# An antibody Fv against excisionase

A lone tryptophan marks this site on excisionase from Enterobacterales, sitting where a helix gives way to a loop. The binder is an antibody Fv. All structures and binding effects described here come from computation, and none has been measured.

Target sequence: MSQVIFNEEWIVEAKLTERTGLSSGQIKSYRLKSWVNGIHFKYVTADGRTESEKGLAWYNYPKINHFIKDA

Starting Fv: VH: QVQLVQSGAEVKKPGSSVKVSCKASGGSIRNHATSWVRQAPGQGLEWMGGIYPKYDATNYAQKFQGRVTITADESTSTAYMELSSLRSEDTAVYYCARLDLGYDPSEDRRLKKLDIWGQGTTVTVSS VL: QSALTQPASVSASPGQSITISCTGTSSNIGGNNYISWYQQHPGKAPKLLIFDVSNRPSGVSHRFSGSKSGNTASLTISGLQAEDEADYYCASLGEGSKAVFGTGTKVTVL

This is the structural model for those sequences.
Amino acid sequence: MSQVIFNEEWIVEAKLTERTGLSSGQIKSYRLKSWVNGIHFKYVTADGRTESEKGLAWYNYPKINHFIKDA
Amino acid sequence: QVQLVQSGAEVKKPGSSVKVSCKASGGSIRNHATSWVRQAPGQGLEWMGGIYPKYDATNYAQKFQGRVTITADESTSTAYMELSSLRSEDTAVYYCARLDLGYDPSEDRRLKKLDIWGQGTTVTVSS
Amino acid sequence: QSALTQPASVSASPGQSITISCTGTSSNIGGNNYISWYQQHPGKAPKLLIFDVSNRPSGVSHRFSGSKSGNTASLTISGLQAEDEADYYCASLGEGSKAVFGTGTKVTVL
């Protein structure tokens, strides 16, 4: 039986807050000023579309850690 | 200010490859995405792909996946686009363009624009 | 990826106003405010006119304005002048460096 190993960690805001201690306001400020849509985060609608900012934000945790490390 | 200066015109045979350069004069390519856009004679603009060097992020249009390679050399502030397995329909002017990401504090929102374009590189593919 | 639909050509006399439409989907136009417009004179690179639907960069004439309704973005050129004779392209800017361009509109000043 093969195992699927996922190397990506896409997480919602609540989990990002839990792991980083960032507030909702701080996360928004990073999205608008520093992080890049399609790299550090993306918007995903309930039906899976990603080009609309009306979706729920998902965050790429390894990319966010890399951003902080390099800052 | 920052200018994008591209390599000169090229004439190529079918089946060969071309590599077009795009140098950012008066600035750096690290903190901006560089997009590649082509325009066949009498046709419109067509996005091919782009690179965001700071984040080691490269995207390609599905049409060009497997034939296009986009790279950057931050030490020379130069982006490159290489298109392989050339055909006559690849005859076009190839542009690089800078994607600028800004912030509007009055609207509390992200801004996006392709604000700086290279002069274009004509690639002619003929037998 | 399908191009955004623009009329092939639009013409008007000097001093008149024209509007160029740019129609896409709910994903690339309706739900996306990163819409820009570019002017291209023959033999020249495109030049940014409008970004983020309606924002005008410094140095671009106030005669150019942009708007969006539903899945259609629009560029309006008021007070049409001879130098406005050019090709015009809309674009929808997506994730990362991704862009979808319109089919282009040739503007002729009569």
């Amino acid at each position: 039986m093969s195992q699927v190993i996922f190397n990506e960690e896409w997480i919602v805001e609540a989990k990002l807050t839990e792991r980083t201690g960032l507030s909702s306001g701080q996360i928004k400020s990073y999205r608008l000023k520093s992080w890049v849509n399609g790299i550090h985060f993306k918007y995903v609608t309930a039906d899976g579309r990603t080009e609309s900012e009306k979706g729920l934000a998902w965050y790429n945790y390894p990319k966010i850690n890399h951003f902080i490390k390099d800052a | 200010q920052v200018q994008l200066v591209q390599s000169g015109a090229e004439v190529k045979k079918p089946g060969s490859s071309v590599k077009v350069s795009c140098k950012a004069s008066g600035g750096s390519i690290r903190n901006h995405a560089t997009s590649w856009v082509r325009q066949a004679p009498g046709q419109g603009l067509e996005w091919m792909g782009g690179i965001y060097p700071k984040y080691d992020a490269t995207n390609y249009a599905q049409k060009f996946q497997g034939r296009v390679t986009i790279t950057a050399d931050e030490s020379t502030s130069t982006a490159y686009m290489e298109l392989s397995s050339l055909r006559s329909e690849d005859t076009a002017v190839y542009y690089c363009a800078r994607l600028d990401l800004g912030y509007d504090p009055s609207e509390d929102r992200r801004l996006k624009k392709l604000d700086i374009w290279g002069q274009g590189t004509t690639v002619t593919v003929s037998s | 990826q399908s191009a955004l639909t623009q009329p092939a050509s639009v013409s008007a006399s000097p001093g008149q106003s024209i509007t160029i439409s740019c129609t896409g989907t709910s994903s690339n136009i309706g739900g996306n405010n990163y819409i820009s417009w570019y002017q291209q004179h023959p033999g020249k690179a495109p030049k940014l006119l409008i970004f983020d639907v309606s924002n005008r960069p410094s140095g671009v004439s106030h005669r150019f304005s942009g708007s969006k309704s539903g899945n259609t973005a629009s560029l309006t050129i008021s007070g049409l002048q001879a130098e406005d004779e050019a090709d015009y392209y809309c674009a929808s800017l997506g994730e990362g460096s991704k862009a979808v361009f319109g089919t282009g509109t040739k503007v002729t000043v009569l």

Heavy- and light-chain residues carry the prefixes H: and L:, and target residues carry none. Numbering is sequential along each chain and follows no antibody scheme. Each design is built on and compared with the baseline, the best design so far.

## The heavy-chain loops and the helix at Leu32

The first design puts leucine in place of H:Tyr103, which rests against Leu32 and Lys33, and lysine in place of L:Ser27, which grazes Arg49 and Glu51. In complex with the target, this pair is predicted to reduce affinity. The Fv cannot be placed reliably. Leucine may cover the helix less well than a flat ring, though either change could be responsible.

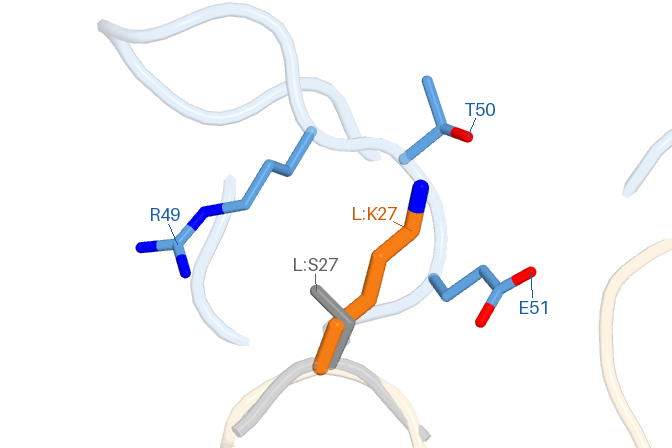
Lysine in place of L:Ser27, overlaid on the earlier pose near Arg49, Thr50 and Glu51, with the old side chain gray, the new one orange and target residues blue. Dashes in these pictures mark polar contacts in a single prediction; only those that persist from model to model count as bonds in the text.

Proline in place of H:Tyr103 is paired with tyrosine in place of H:Asp108, the salt-bridge partner of Lys28. Predicted binding goes down, and the pose is uncertain. Losing the ring, constraining CDR-H3 and removing a charge pair are all plausible costs.

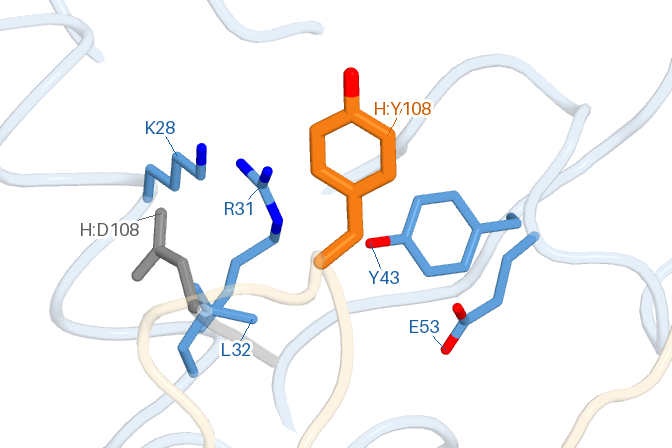
Tyrosine in place of H:Asp108, overlaid on the earlier pose near Lys28, Arg31 and Leu32.

Valine in place of H:Ala57, which touches Ile39, comes with tyrosine in place of L:Lys98, which forms a salt bridge with Glu51. This binder is expected to stick about as well as the baseline, and is not carried forward. Valine still meets Ile39, while tyrosine finds no lasting partner. The lost bridge may be dispensable, or offset by new contacts such as a bridge from H:Arg30 to Asp70.

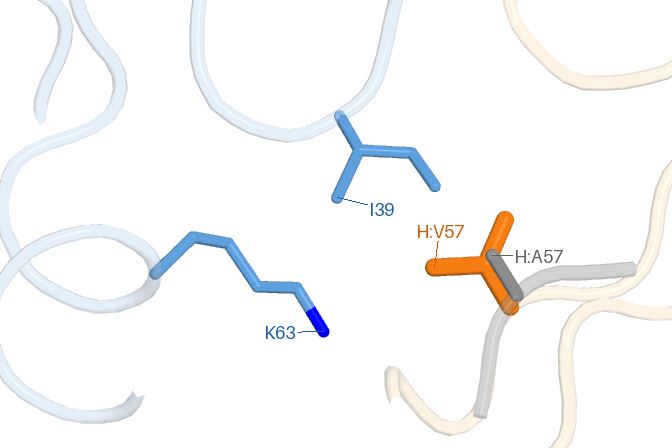
Valine in place of H:Ala57, with Ile39 and Lys63.

H:Tyr55 lies against Val36, Ile39 and His40, and hydrogen-bonds to Lys63 through its backbone. Lysine in its place is combined with leucine in place of H:Tyr103. Modelled binding is greatly impaired, and no dependable pose emerges. A flexible, charged chain probably suits this largely nonpolar patch poorly, but both rings are lost at once.

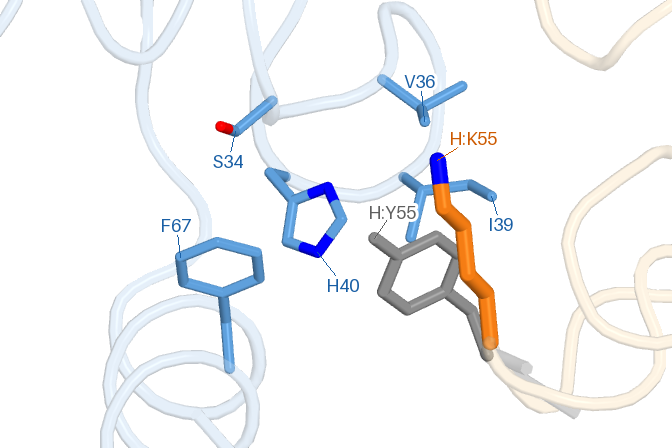
Lysine in place of H:Tyr55, overlaid on the earlier pose near Val36, Ile39 and His40.

H:Arg110 leans on Leu32 and hydrogen-bonds to the backbone of Leu32 and Trp35. Aspartate in its place accompanies serine in place of L:Gly31, which brushes Ser52 and Glu53. The pair is computed to reduce affinity sharply, leaving the pose unresolved. Arginine can donate hydrogen bonds to carbonyls exposed at a helix end, whereas aspartate cannot. That is a likely cost, although the serine may contribute.

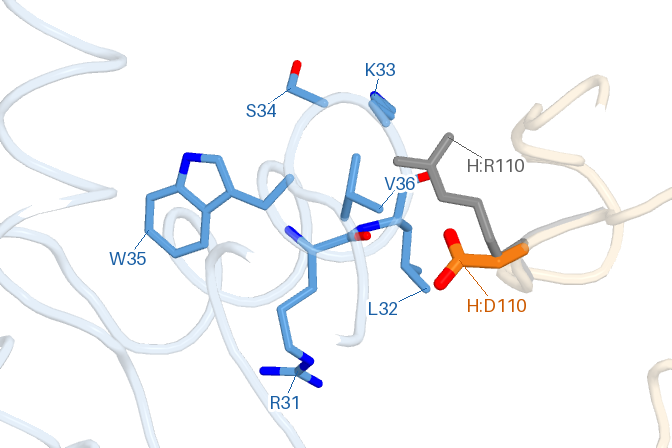
Aspartate in place of H:Arg110, overlaid on the earlier pose beside the target stretch from Arg31 to Val36.

The next design has only aspartate in place of H:Arg109, which makes a glancing contact with Leu32. Predicted binding falls, again without a reliable placement. So light a contact does not explain the loss; the charge reversal may disturb CDR-H3 itself.

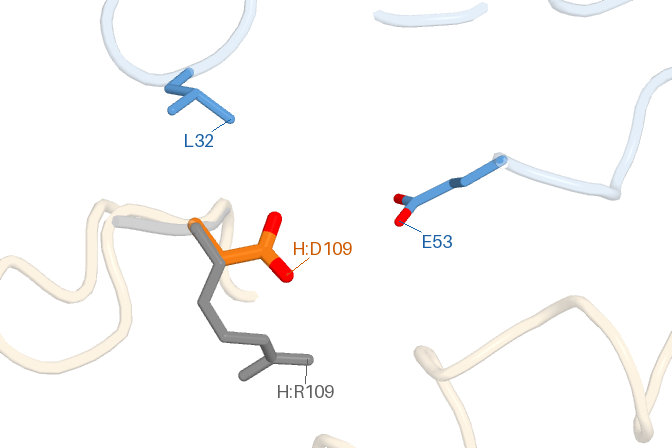
Aspartate in place of H:Arg109, with Leu32 and Glu53.

## The light-chain loops and the stretch from Glu51 to Lys54

Phenylalanine in place of H:Tyr52, which packs against Val36 and Ile39, is paired with serine in place of L:Asn33, which has no persistent target contact. This binder is predicted to stick better and becomes the baseline. Phenylalanine keeps the same packing. Serine hydrogen-bonds to Glu53 through both side chain and backbone, and L:Gly31 gains a backbone-to-backbone bond with the same residue. These bonds suggest that CDR-L1 now sits more closely against the target, though neither change is tested alone.

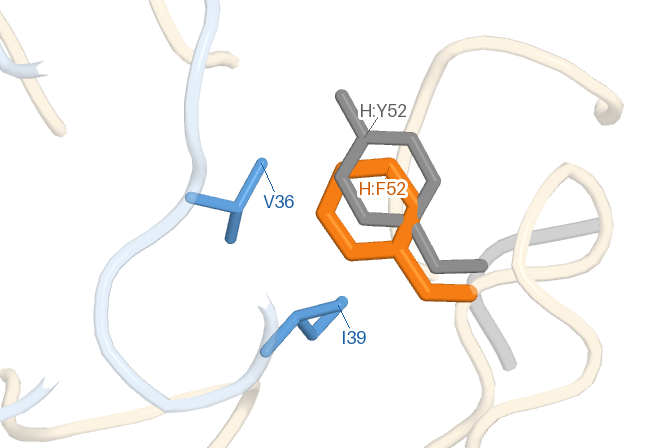
Phenylalanine in place of H:Tyr52, with Val36 and Ile39.

Tyrosine in place of L:Gly31, now bonded to the Glu53 backbone, comes with tryptophan in place of L:Glu95, which touches Asn37. Binding-wise, the variant is predicted to be impaired. Tyrosine reaches Lys54, and tryptophan spreads over Asn37, Gly38 and Glu51, but positions L:31 and L:33 lose their hydrogen bonds to Glu53. The added bulk seems to displace contacts worth more than it supplies.

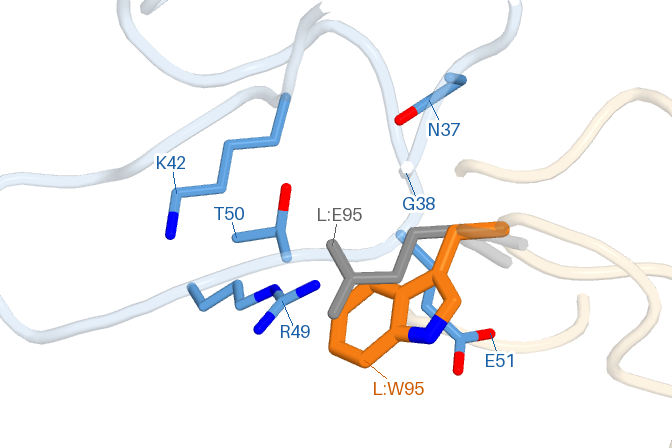
Tryptophan in place of L:Glu95, with Asn37, Gly38, Thr50 and Glu51.

Isoleucine in place of H:Tyr55, the ring over Val36, Ile39 and His40, is combined with aspartate in place of L:Tyr34, which lies against Glu53. Together they are modelled as strongly affinity-reducing, with no trustworthy pose. Aspartate would bring a like charge toward Glu53, and branched isoleucine may not match the ring's reach. Their shares cannot be separated.

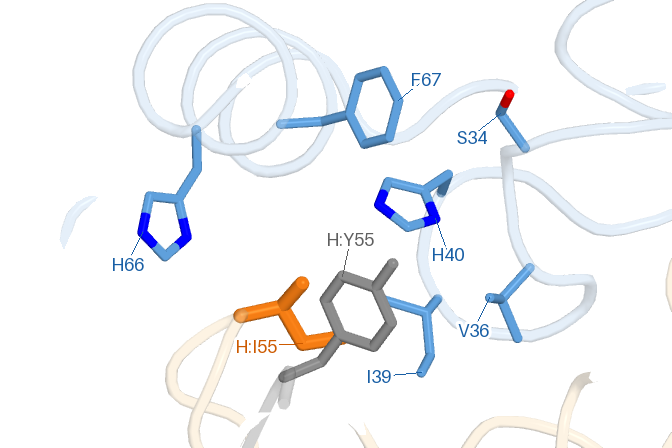
Isoleucine in place of H:Tyr55, with Val36, Ile39, His40 and Phe67.

Lysine in place of L:Tyr34, the ring beside Glu53, is then tried alone. Predicted binding goes up substantially, and this design becomes the baseline. The lysine forms a salt bridge with Glu53. An opposite charge appears to serve this carboxylate better than an aromatic face, which also fits the result with aspartate.

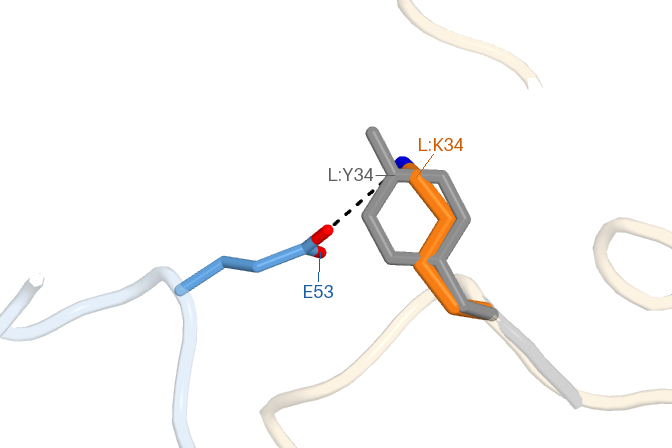
Lysine in place of L:Tyr34, with Glu53.

Proline in place of L:Gly31 alters a residue whose backbone bonds to that of Glu53. This binder is expected to stick far worse than the baseline. Proline makes no lasting contact, L:Ser33 loses its backbone bond to Glu53, and L:Ser27 and L:Asn28 leave Glu51, against which they pack in the baseline. Proline lacks an amide hydrogen and restricts the backbone, so it probably reshapes the loop.

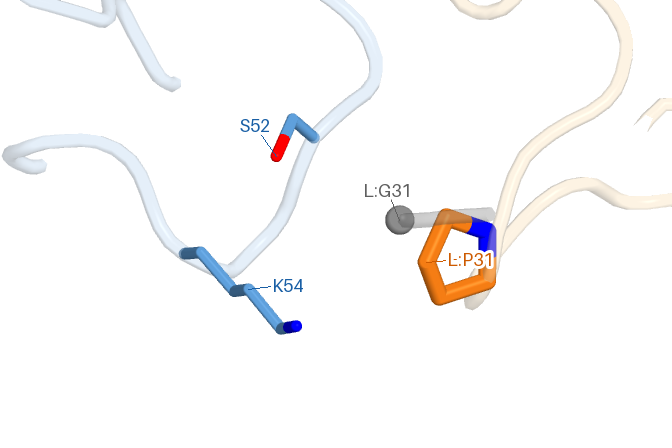
Proline in place of L:Gly31, with Ser52 and Lys54.

The following design has tyrosine in place of L:Asn32, which only skims Glu51 and Glu53. Computed binding is severely impaired. The ring settles against Ser52 and Glu53, but the L:Gly31 backbone bond disappears, as does the packing of L:Ser27 and L:Asn28 on Glu51. A lightly engaged position evidently need not have room for a large side chain.

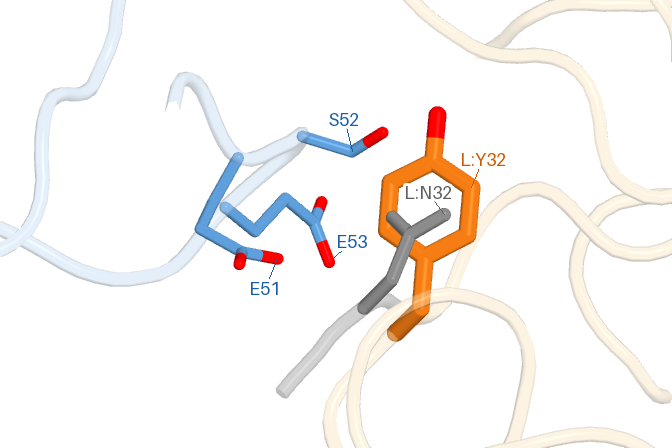
Tyrosine in place of L:Asn32, with Glu51, Ser52 and Glu53.

## The patch at Val36 and Ile39

Aspartate in place of H:Tyr55 changes the cover over Val36, Ile39 and His40, this time with no second change. It is predicted to reduce affinity greatly. Aspartate still touches Ile39 and hydrogen-bonds to His40, and backbone bonds to Lys63 appear, but contact with Val36 is lost. The polar gains apparently cannot replace a broad aromatic surface, a reading consistent with the lysine and isoleucine designs.

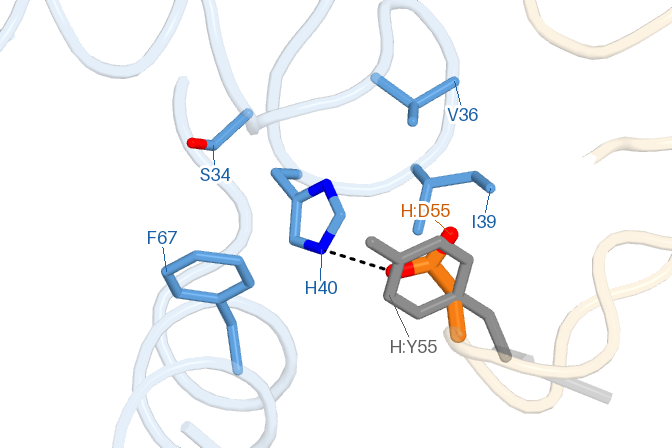
Aspartate in place of H:Tyr55, with Val36, Ile39 and His40.

Methionine in place of H:Leu101 varies another residue that rests on Val36. Modelled binding goes down. Methionine touches the same residue, so the contacts offer no explanation; its more flexible chain may simply fit less snugly.

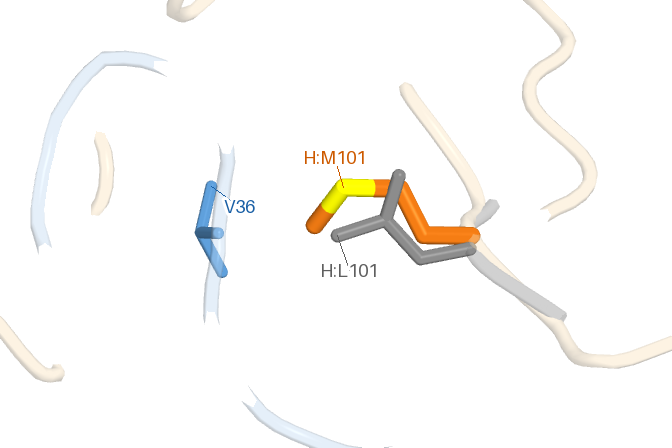
Methionine in place of H:Leu101, with Val36.

Tyrosine in place of H:Phe52 restores the original ring against Val36 and Ile39, alongside asparagine in place of L:Gly96, whose backbone bonds to that of Asn37. This binder is predicted to stick about as well as the baseline, which is retained. Both positions keep their contacts. Either ring seems acceptable, hinting that the earlier paired gain owes more to L:Ser33.

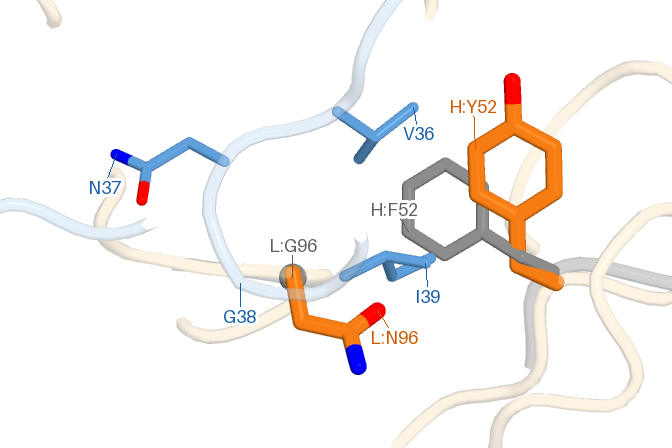
Tyrosine in place of H:Phe52 and asparagine in place of L:Gly96, with Val36, Asn37, Gly38 and Ile39.

## The surroundings of Glu53

Arginine in place of L:Ser33 exchanges a residue that hydrogen-bonds to Glu53 through side chain and backbone. Binding-wise, the variant is computed to be heavily impaired. Despite its complementary charge, arginine holds no stable contact, and L:Ser27 and L:Asn28 come away from Glu51. It is probably too long for the spot that serine occupies.

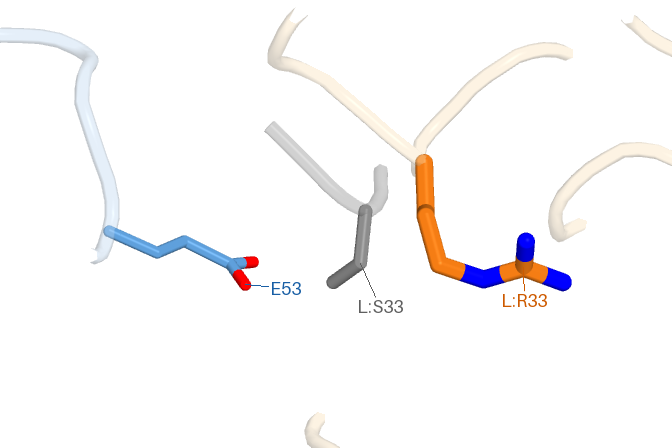
Arginine in place of L:Ser33, with Glu53.

Glycine in place of L:Ser33, that same partner of Glu53, is paired with asparagine in place of H:Asp108, which in this baseline only grazes Lys28 and Leu32. The pair is predicted to reduce affinity markedly. Asparagine keeps those faint contacts. Glycine merely brushes Glu51, while the Glu53 bonds from L:31 and L:33 and the neighbouring packing on Glu51 are lost. This points to the missing serine hydroxyl, without isolating it.

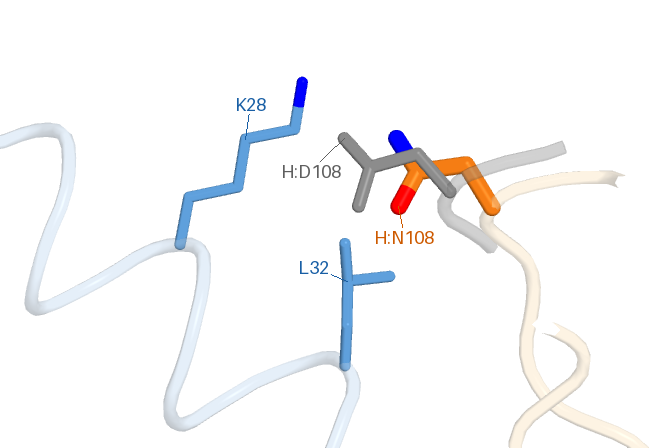
Asparagine in place of H:Asp108, with Lys28 and Leu32.

Aspartate in place of L:Gly31 again changes the backbone partner of Glu53. Predicted binding goes down. Yet the backbone bond survives, and aspartate packs against Ser52 and Lys54 and forms a salt bridge with the latter, while L:Ser27 trades packing on Glu51 for a hydrogen bond. These contacts do not account for the loss. Given the other changes here, the loop may need glycine's conformational freedom.

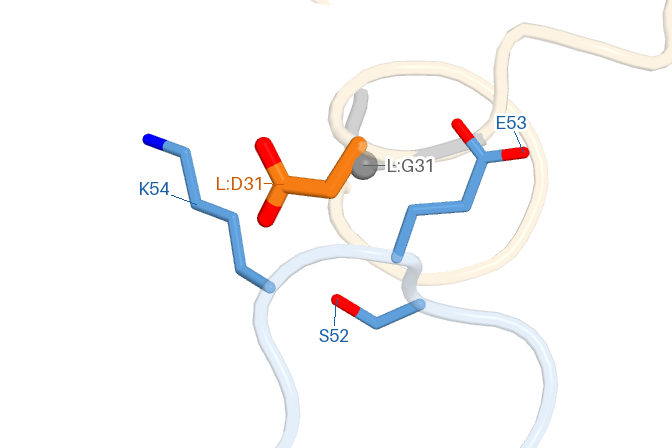
Aspartate in place of L:Gly31, with Ser52, Glu53 and Lys54.

## The interface as a whole

The best design carries phenylalanine in place of H:Tyr52, serine in place of L:Asn33 and lysine in place of L:Tyr34. It is predicted to bind far better than the starting Fv, with moderate confidence in the modelled interface.

Final Fv: VH: QVQLVQSGAEVKKPGSSVKVSCKASGGSIRNHATSWVRQAPGQGLEWMGGIFPKYDATNYAQKFQGRVTITADESTSTAYMELSSLRSEDTAVYYCARLDLGYDPSEDRRLKKLDIWGQGTTVTVSS VL: QSALTQPASVSASPGQSITISCTGTSSNIGGNSKISWYQQHPGKAPKLLIFDVSNRPSGVSHRFSGSKSGNTASLTISGLQAEDEADYYCASLGEGSKAVFGTGTKVTVL

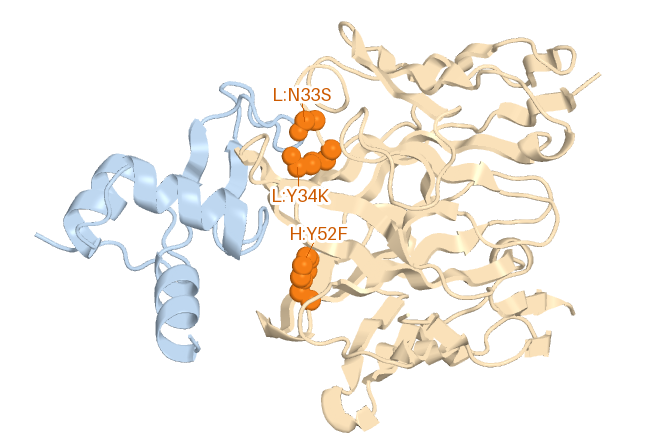
The whole final complex, with the target pale blue, the binder pale orange and side chains that differ from the start as orange spheres.

At Glu53, the predictions favor a close polar fit: lysine at L:34 for the salt bridge, serine at L:33 for hydrogen bonds, and glycine at L:31 for the backbone contact. Over Val36, Ile39 and His40, they favor tyrosine at H:55, supported by either aromatic ring at H:52 and leucine at H:101. At the helix end, they favor keeping H:Tyr103 against Leu32 and Lys33 and H:Arg110 bonded to the target backbone, though both are changed only in pairs. H:57, L:96 and L:98 appear more tolerant, also on paired evidence.

The predictions disfavor bulky residues at L:31 to L:33, proline at L:31, and aspartate at H:55, L:34 or the CDR-H3 arginines. An added contact or a matching charge seems to help only when the surrounding loop keeps its fit.